Client: The target is a phasin family protein from an Alkalilimnicola species.

Target sequence: MYAEIINKTTEQFQQLQAPVKQFNSLVVDHMDKLTQFQLDAAQSYAELGMQNLRAALEVKQPQDLQQYVGQQKSVAETVSKKLNDDATTLVALNKGFVEGVQKLAEEAKPVAAEAPKAKPAARKSAARKSA

Starting binder: SSALEEAEEQIKEMKKYLEKFKKEGVLSEEDLKIMEEAIKRAEENLEGAKKGDPWAFILLIVGLNALAWLVALTEFGNFLKEAAKNSN

Structure prediction before any mutation:
């Protein structure tokens, strides 16, 4: 009786460890993708600024000015497009993380349903401790 | 204040941002040299504009406008970089 209770408790604990490991992996992966996106985006904005600065330094005679002034509208449009694209990418990354967590929760339900449930006392205790 | 006084103040601000960007390492060594060159040209064009050269004044405004774009975009990039570090 005592050994059987310990064995069942050990099995239930082991069945819960896999979803926790998968959740931790999902969080780490999301943080890595988010960090890489933010660092790549930061460098891209500086590069746009440098491209425009190099164009300004090429204005040497009055006839160069018309081309430079025309490029300023293009700079503003490129920056606006990049801001929109980066916002869209960030939303997609966060949505992918949320969907991954939801998928993990759905996969865990069949495992929890197949495990021999501890008696109502264990279910009561789990619900109370979680709240 | 006059346009030339405002431009002189902007050049001082651009020098501050140059030193900030050197410390932060967000711009490559090559890009920092180009920014420094642009600031130097703005100083030279300011002197020409003070002497009444209208072309020097135009080049001063072009240079300062492009420097302002670079500072704004690089500072926004710095904001994103700081957000990434704080998310760790």
């Amino acid at each position: 009786m005592y050994a059987e209770i310990i064995n069942k408790t050990t099995e239930q604990f082991q069945q819960l460890q896999a979803p926790v490991k998968q959740f931790n992996s999902l969080v780490v992966d999301h943080m890595d993708k988010l960090t890489q996106f933010q660092l790549d985006a930061a460098q891209s904005y500086a590069e746009l600024g440098m491209q425009n600065l190099r164009a300004a330094l090429e204005v040497k005679q009055p006839q160069d000015l018309q081309q430079y002034v025309g490029q300023q509208k293009s700079v503003a449009e490129t920056v606006s497009k990049k801001l929109n694209d980066d916002a869209t990418t960030l939303v997609a990354l966060n949505k992918g993380f949320v969907e991954g967590v939801q998928k993990l929760a759905e996969e865990a339900k069949p495992v929890a349903a197949e495990a021999p449930k501890a008696k109502p006392a264990a279910r009561k205790s789990a619900a109370r401790k979680s709240a | 204040s006059s346009a030339l006084e405002e431009a002189e103040e902007q050049i001082k601000e651009m020098k501050k941002y140059l030193e900030k960007f050197k410390k932060e390492g967000v711009l490559s060594e090559e890009d920092l040299k180009i920014m420094e060159e642009a600031i130097k040209r703005a100083e030279e064009n300011l002197e020409g504009a003070k002497k009444g050269d209208p072309w020097a004044f135009i080049l001063l405004i072009v240079g300062l406008n492009a420097l302002a774009w670079l500072v704004a975009l690089t500072e926004f990039g710095n904001f994103l970089k700081e957000a990434a570090k704080n998310s760790n």

Consultant: The structures and effects discussed here are computed by a structural model, plausible but unmeasured.

Client: In the binder's third helix, Ala84 touches target Gln38 and makes a backbone hydrogen bond with it. Does A84I reduce affinity?

Consultant: No, predicted affinity stays about level. Ile84 reaches target Leu34, Phe37 and Gln38, while binder Lys81 takes over the hydrogen bonding. The extra hydrophobic contact brings no evident benefit, so the starting design remains the current lead.

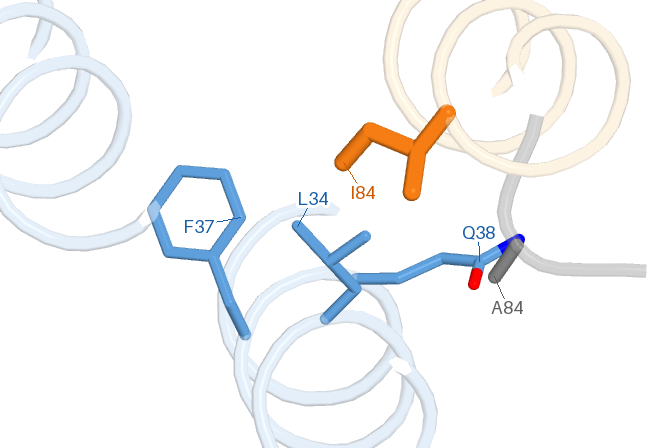
A84I beside target Leu34, Phe37 and Gln38, with the old side chain gray, the new one orange and target residues blue. In every panel, a dashed line is a polar contact in that particular model; the text follows the consensus of the predictions, so the two can differ.

Client: Trp69, in the same helix, rests against target Val75. True or false: W69H weakens binding.

Consultant: False; predicted binding barely shifts. His69 only grazes target Gly49, Asn52, Val75 and Val79, which suggests the large ring is dispensable. The edit is not kept.

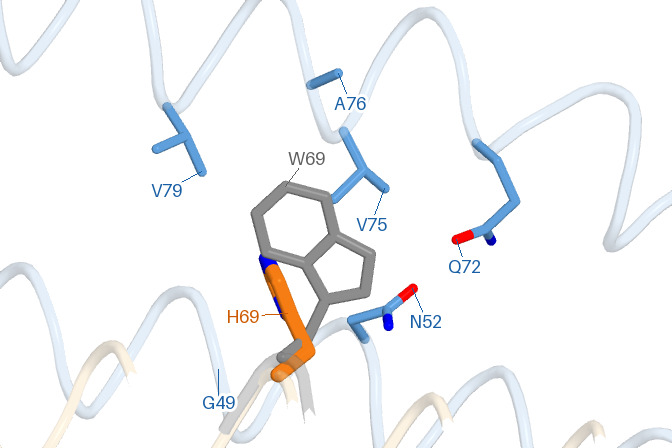
W69H near target Asn52, Val75 and Val79.

Client: Its neighbor Leu70 lies against target Gly49 and Met50. Indicate whether L70Y raises, lowers or preserves binding.

Consultant: It lowers predicted binding and is dropped. Tyr70 keeps both contacts and adds target Leu53, but binder Ala38 loses target Leu57. A glycine lets helices approach closely, and a bulky ring may suit that tight spot poorly.

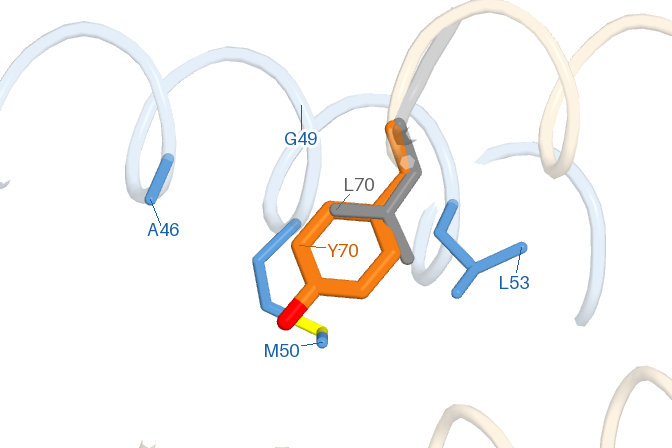
L70Y with target Gly49, Met50 and Leu53.

Client: At the same site, does L70R make a better or a worse binder?

Consultant: A much worse one, by prediction, with no dependable bound arrangement to examine. Burying a long, charged side chain against this nonpolar patch is probably costly. Leu70 stays.

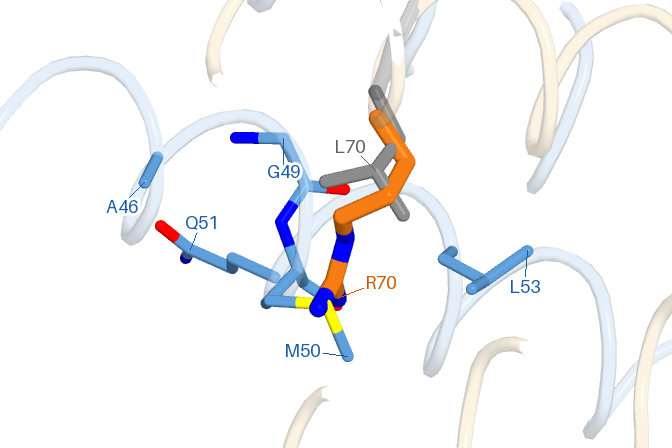
L70R overlaid on the earlier pose, near target Gly49, Met50 and Leu53.

Client: Binder loop residue Leu27 touches target Met50, while Ile58 and Trp69 meet target Leu65 and Val75. Should L27D with I58F and W69A be considered a gain-of-binding variant?

Consultant: No, a large loss is predicted, and the model cannot place the binder reliably. A charge beside methionine or crowding from phenylalanine could contribute, but the edits cannot be separated. None is kept.

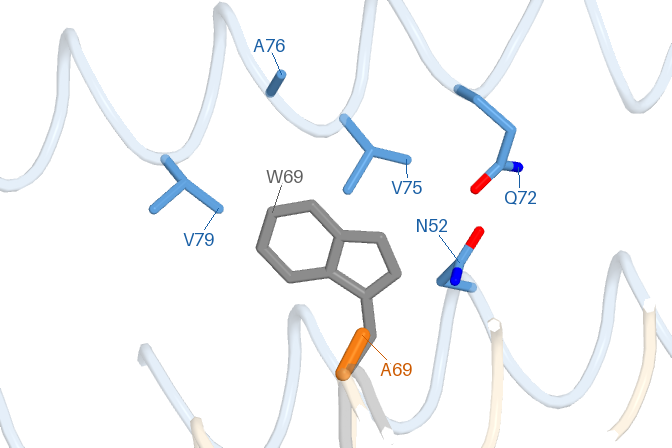
W69A overlaid on the earlier pose, near target Val75 and Val79.

Client: Binder Gly48 has no consistent target partner, Phe76 contacts target Tyr45 and Leu83, and terminal Asn88 brushes target Met31. Do G48A, F76K and N88Q strengthen or weaken the complex?

Consultant: They strengthen the modelled complex, and this design becomes the current lead. Lys76 keeps target Tyr45 but gives up Leu83, Gln88 skims target Thr35, and Ala48 still has no steady contact. These contacts don't explain the gain. Alanine may stabilize the binder's second helix, though no edit can be credited individually.

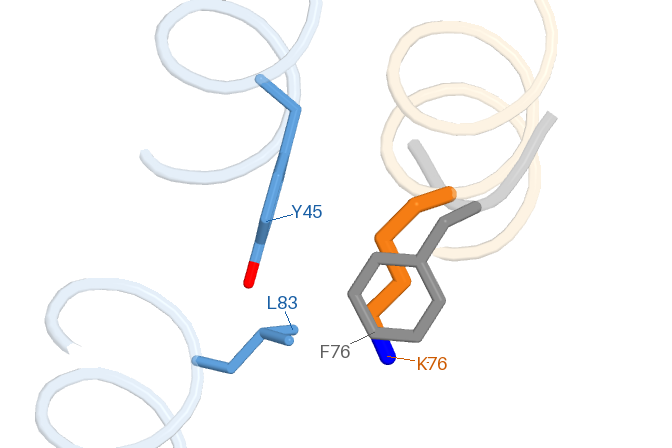
F76K with target Tyr45 and Leu83.

Client: Binder Ala38 meets target Leu53 and Leu57, Trp55 covers the target's Val59–Pro62 turn and Leu65, and Ser87 grazes target Met31, Thr35 and Gln38. Do A38W, W55L and S87Q reduce affinity?

Consultant: Yes, predicted affinity falls sharply, so the lead stands. Trp38 adds target Ala56 and Gln87 hydrogen-bonds to target Thr35, but Leu55 retains only Gln61 and Pro62. Binder Arg41 also loses its hold on target Leu57. Reduced coverage of the turn and crowding at position 38 are both plausible causes.

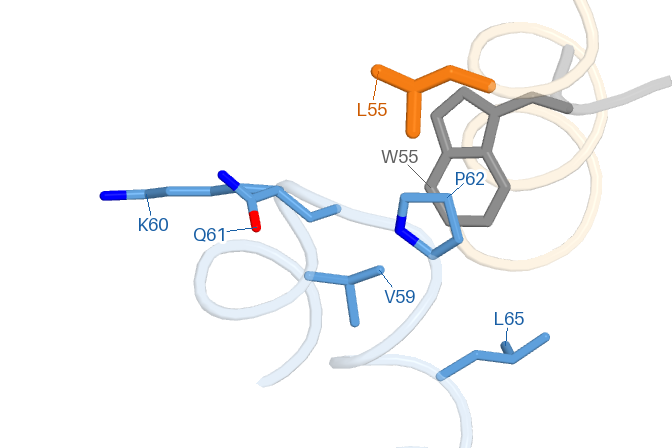
W55L with target Val59 through Pro62 and Leu65.

Client: Arg41, in the second helix, touches target Leu57 and hydrogen-bonds to its backbone. Trp55 covers the turn, and binder Asn65 lightly meets target Tyr68 and Gln72. True or false: R41K, W55K and N65I together weaken binding.

Consultant: True, predicted binding is far weaker, and all are discarded. Lys41 has no steady contact, and Ile65 remains peripheral. Lys55 hydrogen-bonds to target Gln61 and touches Pro62, but covers less surface. Lysine probably replaces neither arginine's hydrogen-bonding group nor tryptophan's broad face.

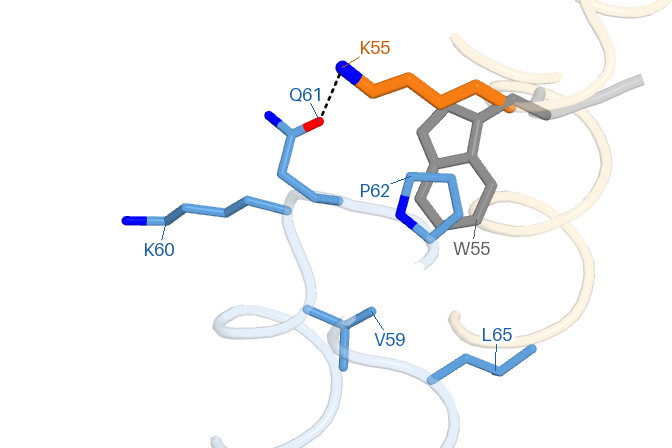
W55K with target Val59 through Pro62 and Leu65.

Client: Binder Lys76 touches target Tyr45, Gly77 skims target Ala42 and Tyr45, and Leu80 nestles among target Gln38, Ala41, Ala42 and Tyr45. Indicate whether K76M, G77V and L80Q raise, lower or preserve binding.

Consultant: They lower it in the prediction and are not kept. Met76 regains target Leu83 and Val77 meets target Ala42, but Gln80 holds only Gln38, with a backbone hydrogen bond. Losing leucine's hydrophobic fit may outweigh the additions.

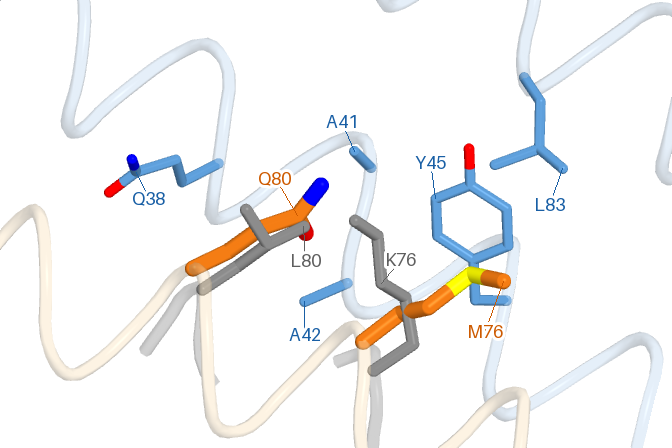
L80Q and K76M with target Gln38, Ala41, Ala42, Tyr45 and Leu83.

Client: Binder Leu59 contacts target Val59, binder Val62 meets target Ala56 and Tyr68, and Leu73 sits among target Tyr45, Leu48 and Val79. Do L59I, V62I and L73H make a better or a worse binder?

Consultant: A worse one in the model, so the lead is unchanged. The binder shifts, Ile59 loosens its contact, and Ile62 keeps its partners. His73 touches target Tyr45 and Ala46 but leaves Leu48 and Val79. A polar ring in that hydrophobic cluster is a likely contributor.

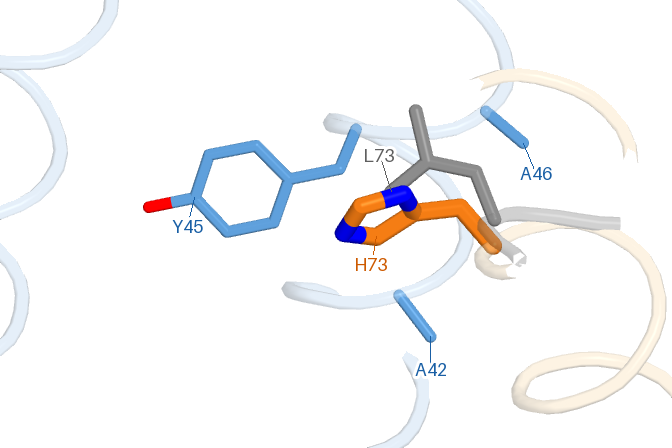
L73H with target Ala42, Tyr45 and Ala46, the old binder overlaid on the new pose.

Client: Binder Trp55 covers the turn, Leu70 meets target Gly49 and Met50, and Lys76 touches target Tyr45. Is W55K with L70A and K76F a gain-of-binding variant?

Consultant: No, predicted binding drops steeply, with no trustworthy placement, and the design is set aside. Phe76 merely restores the starting residue, so suspicion falls more on the hydrophobic surface removed at 55 and 70.

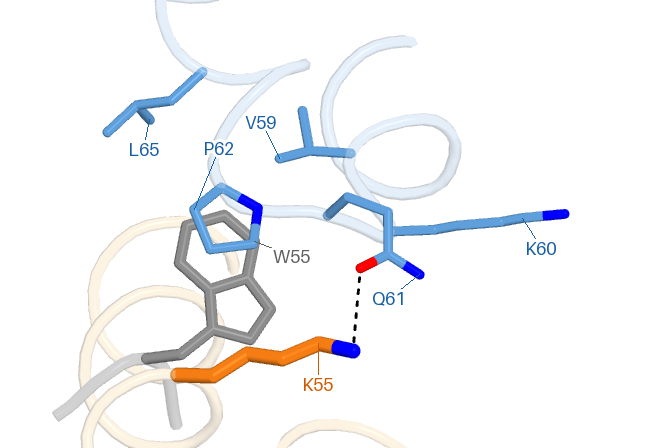
W55K near target Val59 through Pro62 and Leu65.

Client: Ser87, at the end of the binder's third helix, only brushes target Met31, Thr35 and Gln38. Does S87N strengthen or weaken the complex?

Consultant: It strengthens the predicted complex, giving a new current lead. Asn87 settles against Met31 and hydrogen-bonds to both Thr35 and Gln38. Its amide apparently reaches partners that serine is too short to engage. Glutamine also reached Thr35 earlier, but accompanying edits obscure its effect.

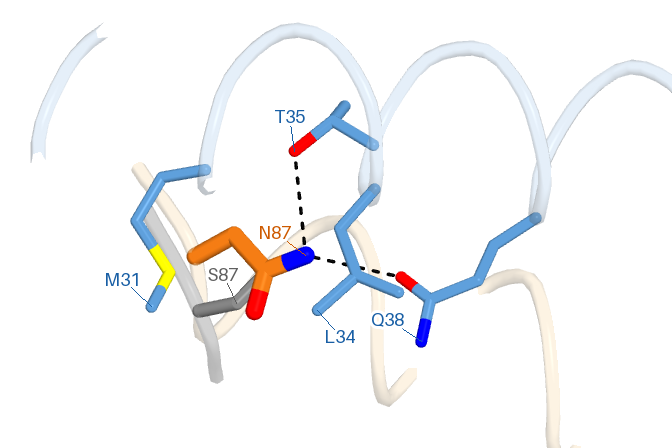
S87N with target Met31, Leu34, Thr35 and Gln38.

Client: In this lead, Val62 meets target Ala56 and Tyr68, Trp69 touches target Val79, and Leu70 lies on target Gly49 and Met50. Do V62R, W69A and L70V reduce affinity?

Consultant: No, computed affinity is about the same, and the lead stays. Arg62 moves to target Leu65, Ala69 just skims target Asn52, and Val70 adds target Leu53 to leucine's contacts. Trp69 again looks dispensable, although gains and losses could be cancelling.

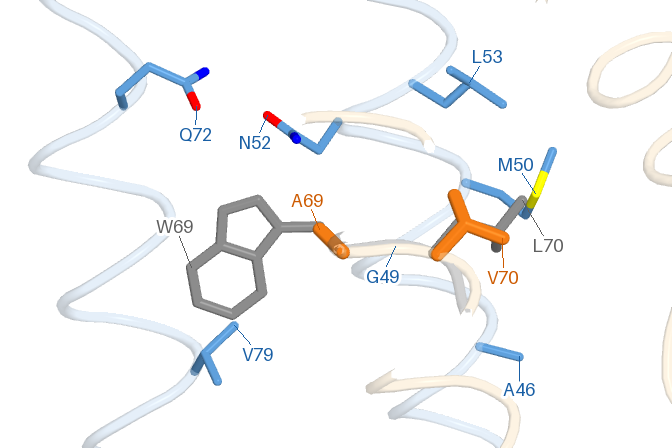
L70V and W69A with target Gly49, Met50, Asn52, Leu53 and Val79.

Client: Gly25 sits in a binder loop without lasting target contact. True or false: G25K weakens binding.

Consultant: False; little change is predicted, and it is not adopted. Lys25 finds no partner either, which probably explains the tolerance. A like-charge approach between binder Arg41 and target Lys60 disappears without evident benefit.

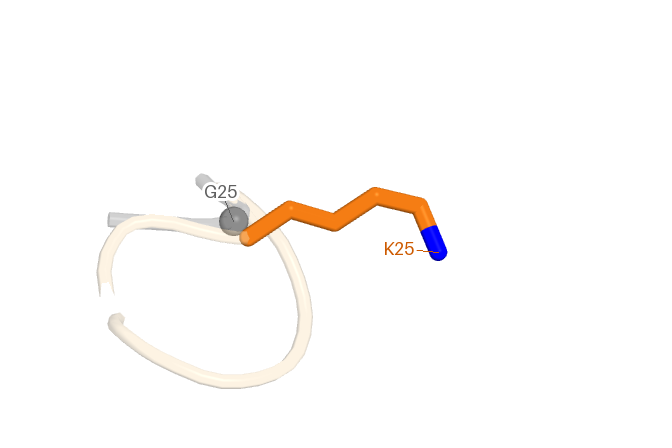
G25K, with no target residue close enough to draw.

Client: Trp55 now also hydrogen-bonds to target Lys60's backbone in the turn. Leu73 contacts target Tyr45, Leu48 and Val79, and Lys76 shares Tyr45. Indicate whether W55L, L73R and K76G raise, lower or preserve binding.

Consultant: They lower predicted binding greatly and are rejected. Leu55 keeps only target Pro62, Arg73 only target Tyr45, and Gly76 has no steady partner. Nonpolar contact shrinks at separate sites, and glycine may also loosen the helix.

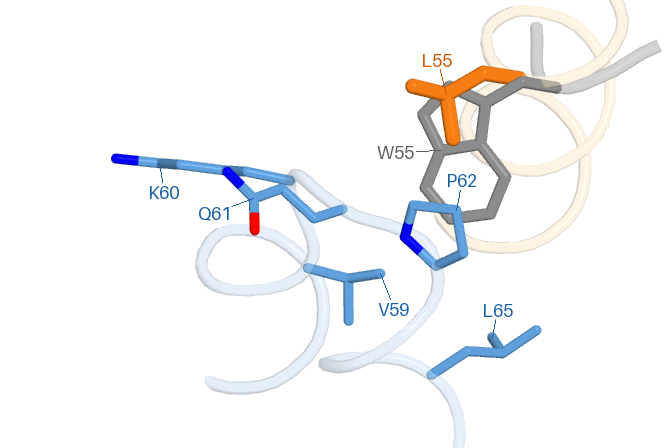
W55L with target Val59 through Pro62 and Leu65.

Client: Binder Asn45 and Ile61 have no regular target contact, while Leu70 meets target Gly49 and Met50. Do N45H, I61Q and L70V make a better or a worse binder?

Consultant: A better one in the prediction, and it becomes the current lead. His45 and Gln61 stay clear of the target. Val70 again adds target Leu53, while binder Leu73 gains target Gly49 and binder Leu27 meets target Met50. Compact valine may let the helices nest more closely, but it is never tried alone, and its earlier combination was neutral.

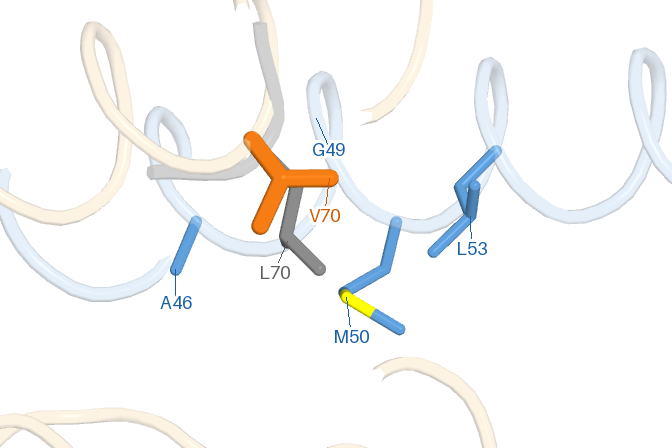
L70V with target Ala46, Gly49, Met50 and Leu53.

Client: Which design is best overall?

Consultant: That last one, predicted to bind far better than the start, with a confidently modelled interface. It carries N45H, G48A, I61Q, L70V, F76K, S87N and N88Q.

Final binder: SSALEEAEEQIKEMKKYLEKFKKEGVLSEEDLKIMEEAIKRAEEHLEAAKKGDPWAFILLQVGLNALAWVVALTEKGNFLKEAAKNNQ

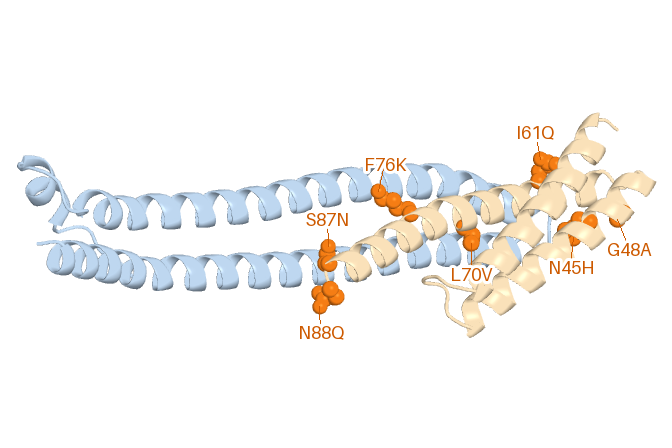
The final complex, with the target pale blue, the binder pale orange and side chains that differ from the start as orange spheres.

Client: What does this target want from a binder?

Consultant: The predictions favor a hydrophobic stripe along the binder's third helix: a compact aliphatic residue at 70 against target Gly49, Met50 and Leu53, with leucines at 73 and 80 around target Tyr45. They favor polar anchors too: Asn87 for target Thr35 and Gln38, and Arg41 for target Leu57's backbone. Binder Asp31 forms a salt bridge with target Arg54, though it is never varied. Trp55's broad ring suits the target's Val59–Pro62 turn, while positions 25, 69 and 84 appear tolerant.

The predictions disfavor tyrosine or arginine at 70. They also argue against replacing Trp55 or putting polar residues at 73 and 80, although that evidence comes only from combined edits.